Nanobody substitutions against a Thermotogae cytochrome C biogenesis protein

The starting design was a 126-residue nanobody modelled with all three CDRs against a cytochrome C biogenesis protein from Thermotogae. All structures and binding effects described here were computed, and none was measured. Residues are numbered sequentially along each chain, without an antibody numbering scheme.

Target sequence: MIRHRRVFKIEVFAPEDYAHKIMNAMAKAGAGRIGNYEHCFSITHVKGFWKPLENSSPYSGTPGKLSEAQEVKIETRCNQEDVGEVHKAVLTAHPYEEPVINIIAIEQITFAK

Starting nanobody: EVQLVESGGGLVQAGDSLRLSCTASGRTIKILMAAWFRQAPGKEREFVSVIKMKYGVADYADSVRGRFSISADSAKNTVYLQMNSLKPEDTAVYYCAVLSKPSRPSKVLLSVYDHWGQGTQVTVSS

Predicted complex (target, then binder):
Amino acid sequence: MIRHRRVFKIEVFAPEDYAHKIMNAMAKAGAGRIGNYEHCFSITHVKGFWKPLENSSPYSGTPGKLSEAQEVKIETRCNQEDVGEVHKAVLTAHPYEEPVINIIAIEQITFAK
Amino acid sequence: EVQLVESGGGLVQAGDSLRLSCTASGRTIKILMAAWFRQAPGKEREFVSVIKMKYGVADYADSVRGRFSISADSAKNTVYLQMNSLKPEDTAVYYCAVLSKPSRPSKVLLSVYDHWGQGTQVTVSS
């Protein structure tokens, strides 16, 4: 097993209408380049749940009551050298003031013959 | 209740610059996110720029990117929009909007903001 560099899985949760804006921003920052392919993303439709706290905006629910909405999970890979710019690109393009963005270190494994 | 008051609009020539200001009156509020929108006669209100205070990041509509710059001064309860290289198509009423409490927007971006200004007219003649 030979490890050459650390890569990251990026997961972003967002309203579906913003999926393309966010994917384009991440791709421009270097995410989603795998071998001879670029713009490599996966989208999963999800149902999001949250419970607004007292200081939250009433727009998305009632304080103390569980709220839900349809969202998408956007997944891609990026190399360690790009992760900072990819994270910033998501923060810029995302409609939420506090978006859920998971950055997960993964091993890129190349098996020698 | 907090009111946002825009200022700095006016009539200018194509190529000129203007700086819009938006100040919260009354009590001090926390500015989590601030934005500018605009509406030309007979058209829908459209996004111009947003700044997220926690992260210090700003975004812009493609039609204004590179020409407009948003900033905010939390100590002065003020949001700014610097508009350079103005074009006739920038003619519109410009609205300031602020998010003062955590929010998760839905499909209606305009409803994210809990405070709005009255608007200020910007007119750019050729």
């Amino acid at each position: 097993m030979i490890r050459h560099r650390r890569v990251f899985k990026i997961e972003v949760f967002a309203p579906e209408d913003y999926a393309h804006k966010i994917m384009n921003a991440m791709a421009k920052a270097g995410a989603g380049r795998i071998g001879n392919y670029e713009h490599c993303f996966s989208i999963t439709h999800v149902k999001g749940f949250w419970k607004p706290l007292e200081n939250s905006s009433p727009y998305s629910g009632t304080p103390g009551k569980l709220s839900e909405a349809q969202e998408v999970k956007i997944e891609t890979r990026c190399n360690q050298e790009d992760v900072g710019e990819v994270h910033k690109a998501v923060l810029t393009a995302h409609p939420y003031e506090e978006p859920v963005i998971n950055i997960i270190a993964i091993e890129q494994i190349t098996f020698a013959k | 209740e907090v009111q946002l008051v825009e200022s700095g609009g006016g009539l200018v020539q194509a190529g000129d610059s203007l700086r819009l200001s938006c100040t919260a009156s009354g009590r001090t509020i926390k500015i989590l996110m601030a934005a500018w929108f605009r509406q030309a006669p007979g058209k829908e209100r459209e996004f111009v720029s947003v700044i997220k205070m926690k992260y210090g990041v700003a975004d812009y509509a493609d039609s204004v990117r590179g020409r407009f710059s948003i900033s905010a001064d939390s100590a002065k309860n003020t949001v700014y929009l610097q508009m350079n290289s103005l074009k006739p198509e920038d003619t519109a009423v410009y609205y300031c909007a602020v998010l003062s409490k955590p929010s998760r927007p839905s499909k209606v971006l305009l409803s994210v903001y809990d405070h709005w200004g009255q608007g200020t007219q910007v007119t750019v003649s050729s």

In CDR2, K52 hydrogen bonded to the backbone of target L91, H94 and Y96. Binder K54 and Y55 engaged target E98, Y55 and V57 rested on target L91, and D59 formed a salt bridge with target K21. Binder M33 in CDR1 and L99 in CDR3 lay against target E97, while R104 and P105 covered target Y96. Each variant was compared with the parent sequence, meaning the best design up to that point.

Y55N+R104L was expected to hurt binding severely. Binder Y55 had lain against target L91 and hydrogen bonded to E98, and binder R104 had rested on target W50 and Y96. The variant could not be placed reliably, and the effects of the two smaller side chains could not be separated.

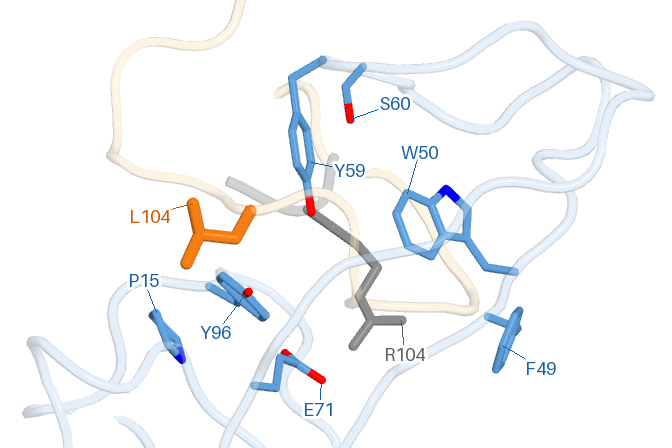
R104L near target W50 and Y96, with the old side chain in gray, the new one in orange and target residues in blue. Only one of the repeated predictions is pictured each time, with dashes for its possible hydrogen bonds; some don't hold up in repeat predictions, and the text doesn't count them.

With L99F, predicted binding was greatly reduced. The CDR3 leucine had sat against target E97, and the phenylalanine variant had no dependable pose. A rigid ring may be too bulky for this space.

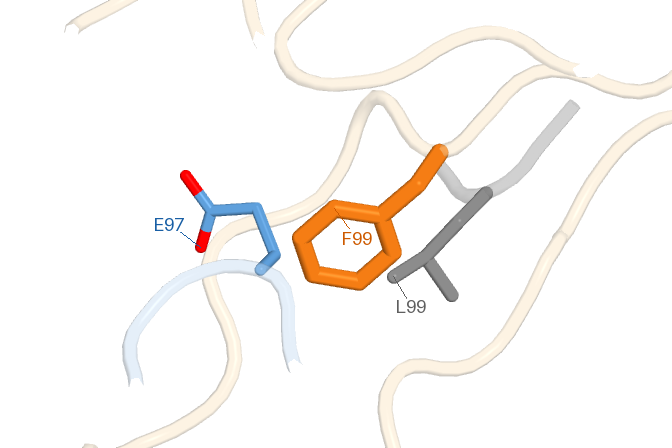
L99F beside target E97.

R104M left predicted binding essentially unchanged. The methionine gave up arginine's contacts with target W50 and Y96 and only grazed S60. The nanobody shifted, bringing its M33 onto target Y96, V57 from target L91 to K88, and D114 onto target P58. These new contacts may have offset the losses, but the parent sequence was kept.

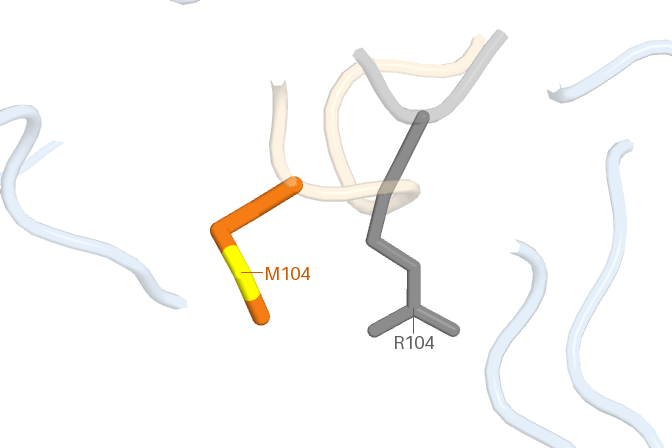
R104M with the old binder laid onto the new pose, and no target residue near enough to draw.

P105R was expected to enhance affinity, and it became the parent sequence. The proline had lain on target Y96, whereas the arginine only brushed P95 and Y96. Nearby, binder S106 gained a hydrogen bond to target Y18, and K107 gained one to the target T92 backbone, although it also approached the like charge of target K21. Binder K54 lost its packing on target E98. Removing the proline perhaps freed CDR3 to settle its neighbours against the target.

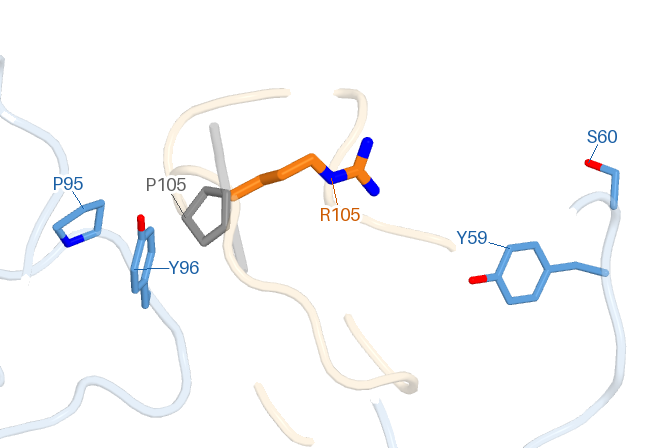
P105R with target Y59, S60, P95 and Y96.

Predicted binding fell sharply with P102Q+S103D. Both CDR3 residues had been only marginally in contact. The glutamine added packing on target S56 and hydrogen bonds to E97 and the S57 backbone, while binder L32 gained contact with target E97 and K101 lost it with target S56. These contacts do not explain the drop, though an aspartate near target E97 or the loss of proline's rigidity could have been costly.

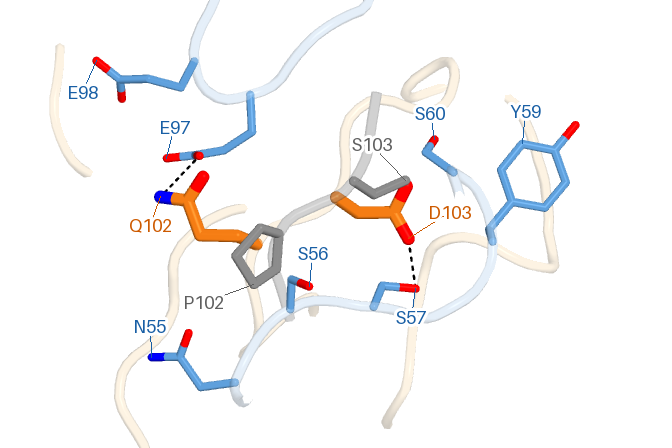
P102Q+S103D with target N55, S56, S57, Y59, S60, E97 and E98.

Y55K was expected to reduce affinity greatly. The tyrosine had covered target L91 and hydrogen bonded to E98, and with lysine no convincing complex emerged. A charge complementary to E98 was apparently no replacement for a ring that offers both a nonpolar face and a hydroxyl.

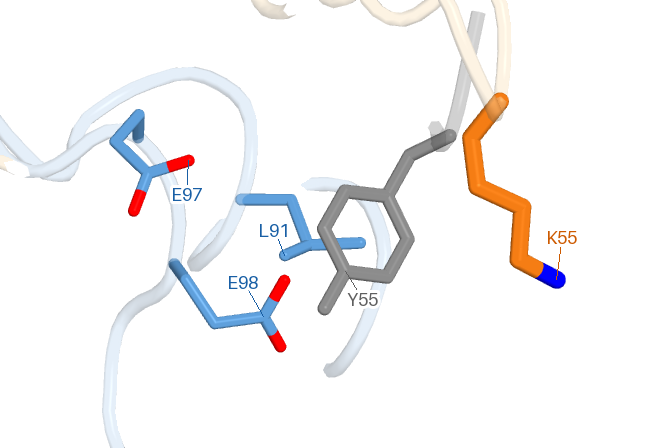
Y55K laid onto the earlier design's pose, with target L91, E97 and E98.

K52R made no real difference to predicted binding and was not adopted. Arginine kept lysine's hydrogen bonds to the backbone of target L91, H94 and Y96, added one to the E97 backbone and leaned on L91. This site at the end of a target helix seems to accept either positively charged donor, probably through exposed carbonyl oxygens.

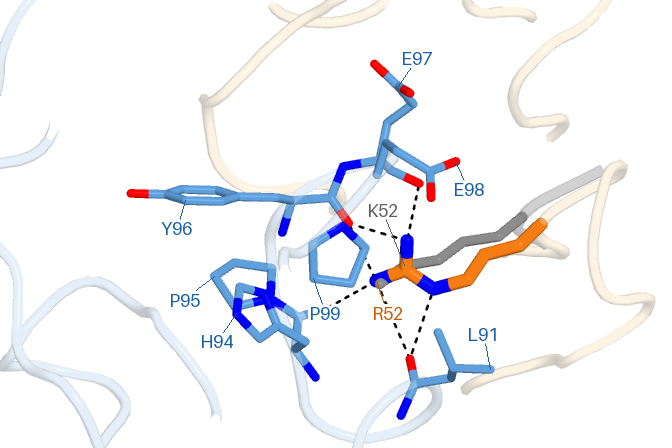
K52R with target L91 and H94 through P99.

S106D was expected to help and was carried forward. The aspartate retained serine's hydrogen bond to target Y18 and also fitted against Y18 and P95. Binder P102 gained contact with target S56, and binder K107 was no longer close to target K21. A snugger fit and less charge repulsion could both have contributed.

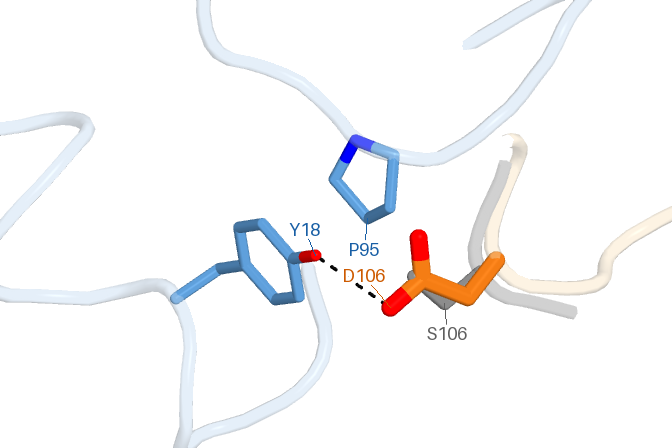
S106D beside target Y18 and P95.

Predicted binding improved with M33L+S103T, which became the parent sequence. In CDR1, leucine rested on target E97 as methionine had. In CDR3, threonine hydrogen bonded to target S60, which serine had only skimmed. Binder K52 lost its packing on target E97, and R105 lost a hydrogen bond to the target Y59 backbone. The new bond is a plausible benefit, but neither substitution was tested alone.

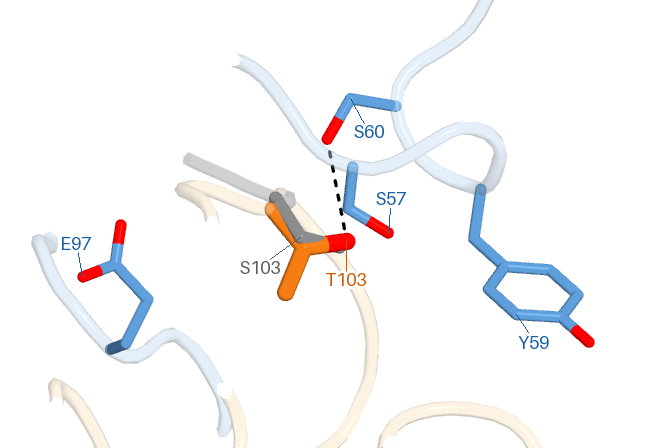
S103T with target S57, Y59, S60 and E97.

K30R+S100I was also expected to enhance affinity, and both substitutions were kept. Neither binder position had held a stable contact before, and both now hydrogen bonded to target N55 through their backbones. The new side chains may therefore have acted indirectly, by positioning CDR1 and CDR3, with their individual shares unknown.

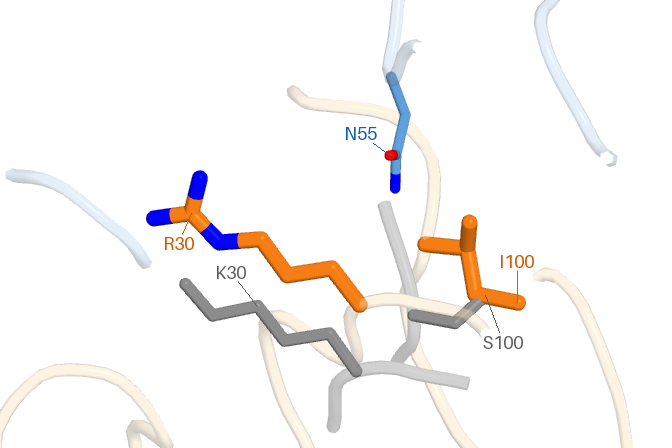
S100I and K30R around target N55.

G26Y+D59L was expected to hurt. Binder position 26 made no lasting contact as either residue. At binder position 59, leucine still lay on target T92 but could not form the salt bridge with K21. That loss is the likeliest cause, although replacing the CDR1 glycine may also have mattered.

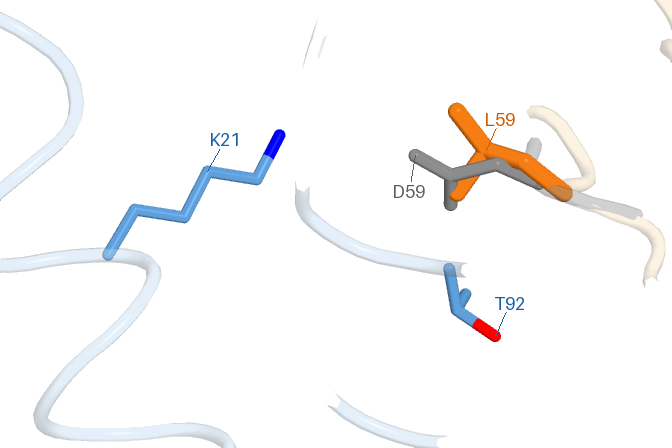
D59L with target K21 and T92.

D106E reduced predicted binding. Like aspartate, the glutamate hydrogen bonded to target Y18 and lay against Y18 and P95, so the contacts offer no explanation. The longer side chain may have paid more in strain or lost flexibility to reach the same partners.

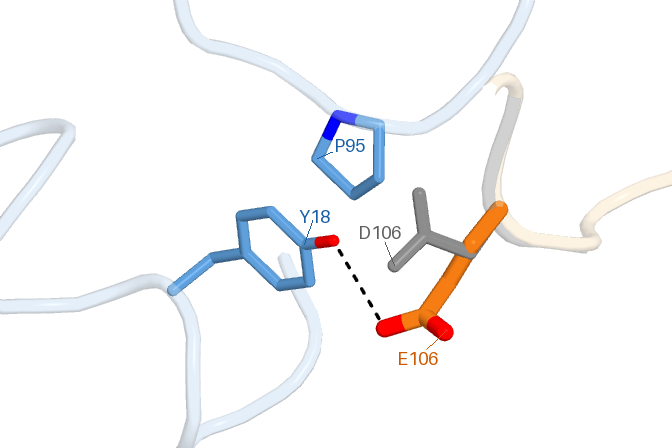
D106E beside target Y18 and P95.

R104L, this time alone, was expected to hurt badly. Leucine still rested on target W50 and Y96, so simply touching these rings was insufficient. Arginine's long chain and flat, charged tip may suit an aromatic patch with acidic neighbours. The earlier tolerance of methionine, in a different parent and a shifted pose, cautions against treating the charge as essential.

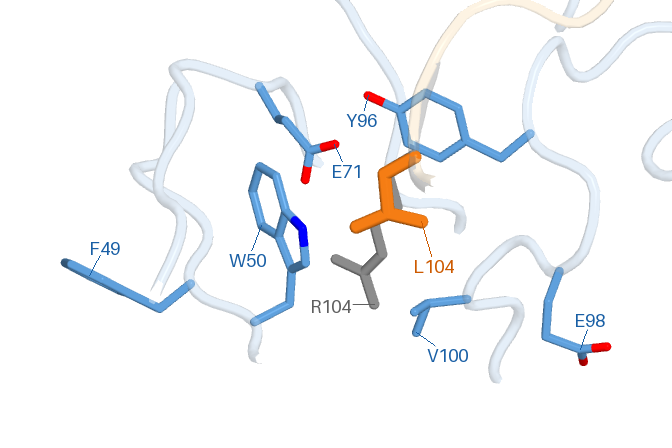
R104L with target F49, W50, E71, Y96, E98 and V100.

With V57K+D106M, predicted binding was much reduced and the pose became uncertain. Binder V57 had sat on target L91 and T92, and binder D106 on target Y18 and P95. Placing a charge on the nonpolar helix face or removing the hydrogen bond to Y18 could each have been responsible.

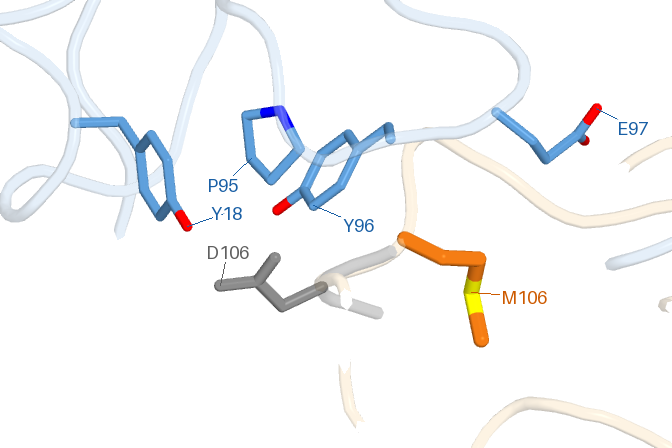
D106M laid onto the earlier design's pose, with target Y18, P95, Y96 and E97.

Predicted binding was about the same for T28S+I100V, so the parent sequence stayed. Binder position 28 had no persistent contact before or after. The valine kept isoleucine's backbone hydrogen bond to target N55, suggesting that either branched side chain can support it.

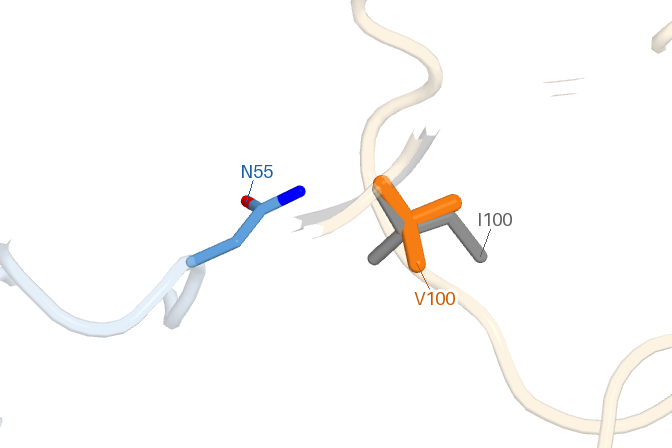
I100V beside target N55.

D59Q was expected to reduce affinity substantially. The neutral glutamine only grazed target K21 and T92, where aspartate had formed a salt bridge and packed closely. Binder K107 also lost its hydrogen bond to the target T92 backbone. This single substitution suggests that the short acid helped secure that side of the interface.

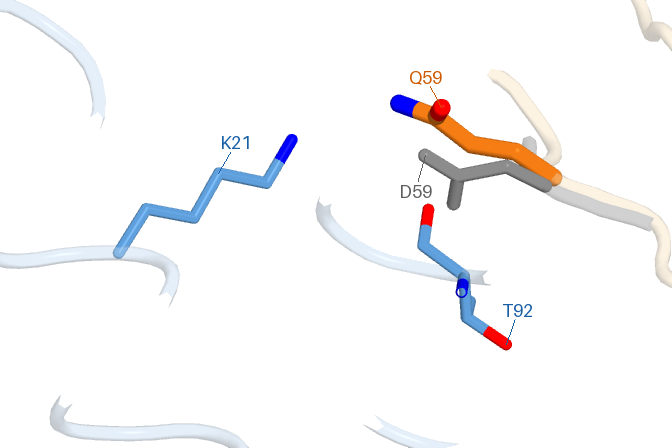
D59Q with target K21 and T92.

L32A+D59N brought a large fall in predicted binding, with no trustworthy pose. Alanine removed most of the CDR1 side chain that had lain on target E97, and asparagine removed the charge paired with target K21. The result agreed with the other replacements of binder D59, but L32A may share the blame.

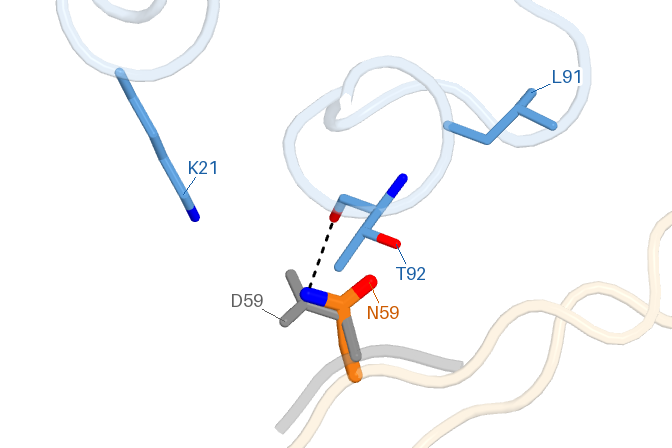
D59N with target K21, L91 and T92.

R104P was expected to hurt considerably. Proline remained against target W50 and Y96, so the contacts alone do not account for this. It lacks arginine's reach, and it may also have constrained the CDR3 backbone unfavorably.

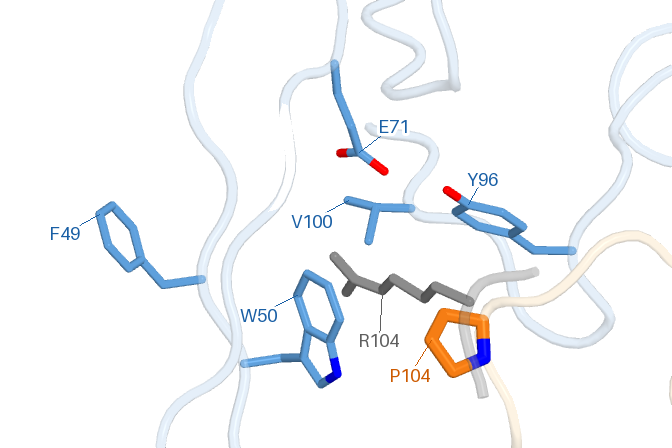
R104P with target F49, W50, E71, Y96 and V100.

For R104G, predicted binding was strongly reduced. The packing on target W50 and Y96 disappeared. The glycine and binder T103 made backbone hydrogen bonds to target E97, and binder K101 met target S57, but these evidently did not make up for the missing side chain.

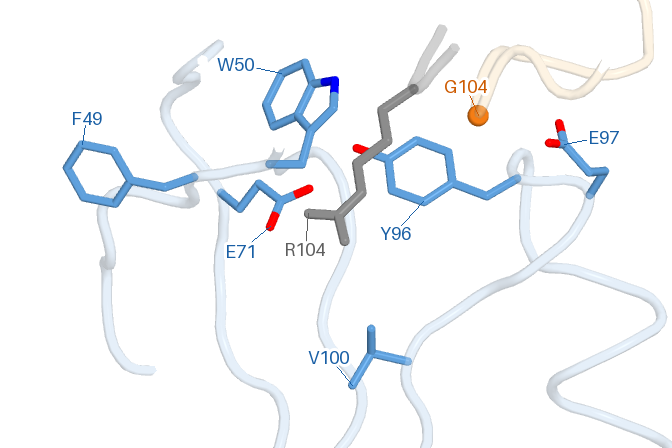
R104G with target F49, W50, E71, Y96, E97 and V100.

The best design overall carried K30R+M33L+S100I+S103T+P105R+S106D. Its predicted binding was greatly improved over the start, and its interface was modelled with confidence.

Final nanobody: EVQLVESGGGLVQAGDSLRLSCTASGRTIRILLAAWFRQAPGKEREFVSVIKMKYGVADYADSVRGRFSISADSAKNTVYLQMNSLKPEDTAVYYCAVLIKPTRRDKVLLSVYDHWGQGTQVTVSS

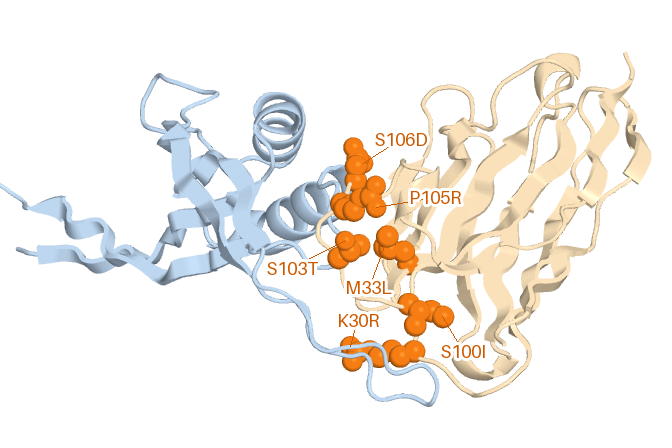
The final complex, with the target in pale blue, the binder in pale orange and side chains that differ from the start as orange spheres.

For this target, the predictions favored a CDR2 with lysine or arginine at 52 for the backbone around target H94, tyrosine at 55 for target L91 and E98, and aspartate at 59 for target K21. In CDR3, they favored arginine at 104 over target W50 and Y96, arginine in place of proline at 105, and aspartate at 106 against target Y18 and P95. The best model also had binder leucines 32, 33 and 99 around target E97, V57 on target L91 and T92, K54 paired with target E98, and K107 bonded to the target backbone. Binder L33 with T103, and R30 with I100, were supported only as pairs.

The predictions argued against phenylalanine at binder position 99, lysine at 55, a neutral residue at 59, glutamate at 106, and leucine, proline or glycine at 104. They favored keeping side chains of suitable length, shape and charge at these positions, since extra hydrogen bonds alone did not reliably improve predicted binding.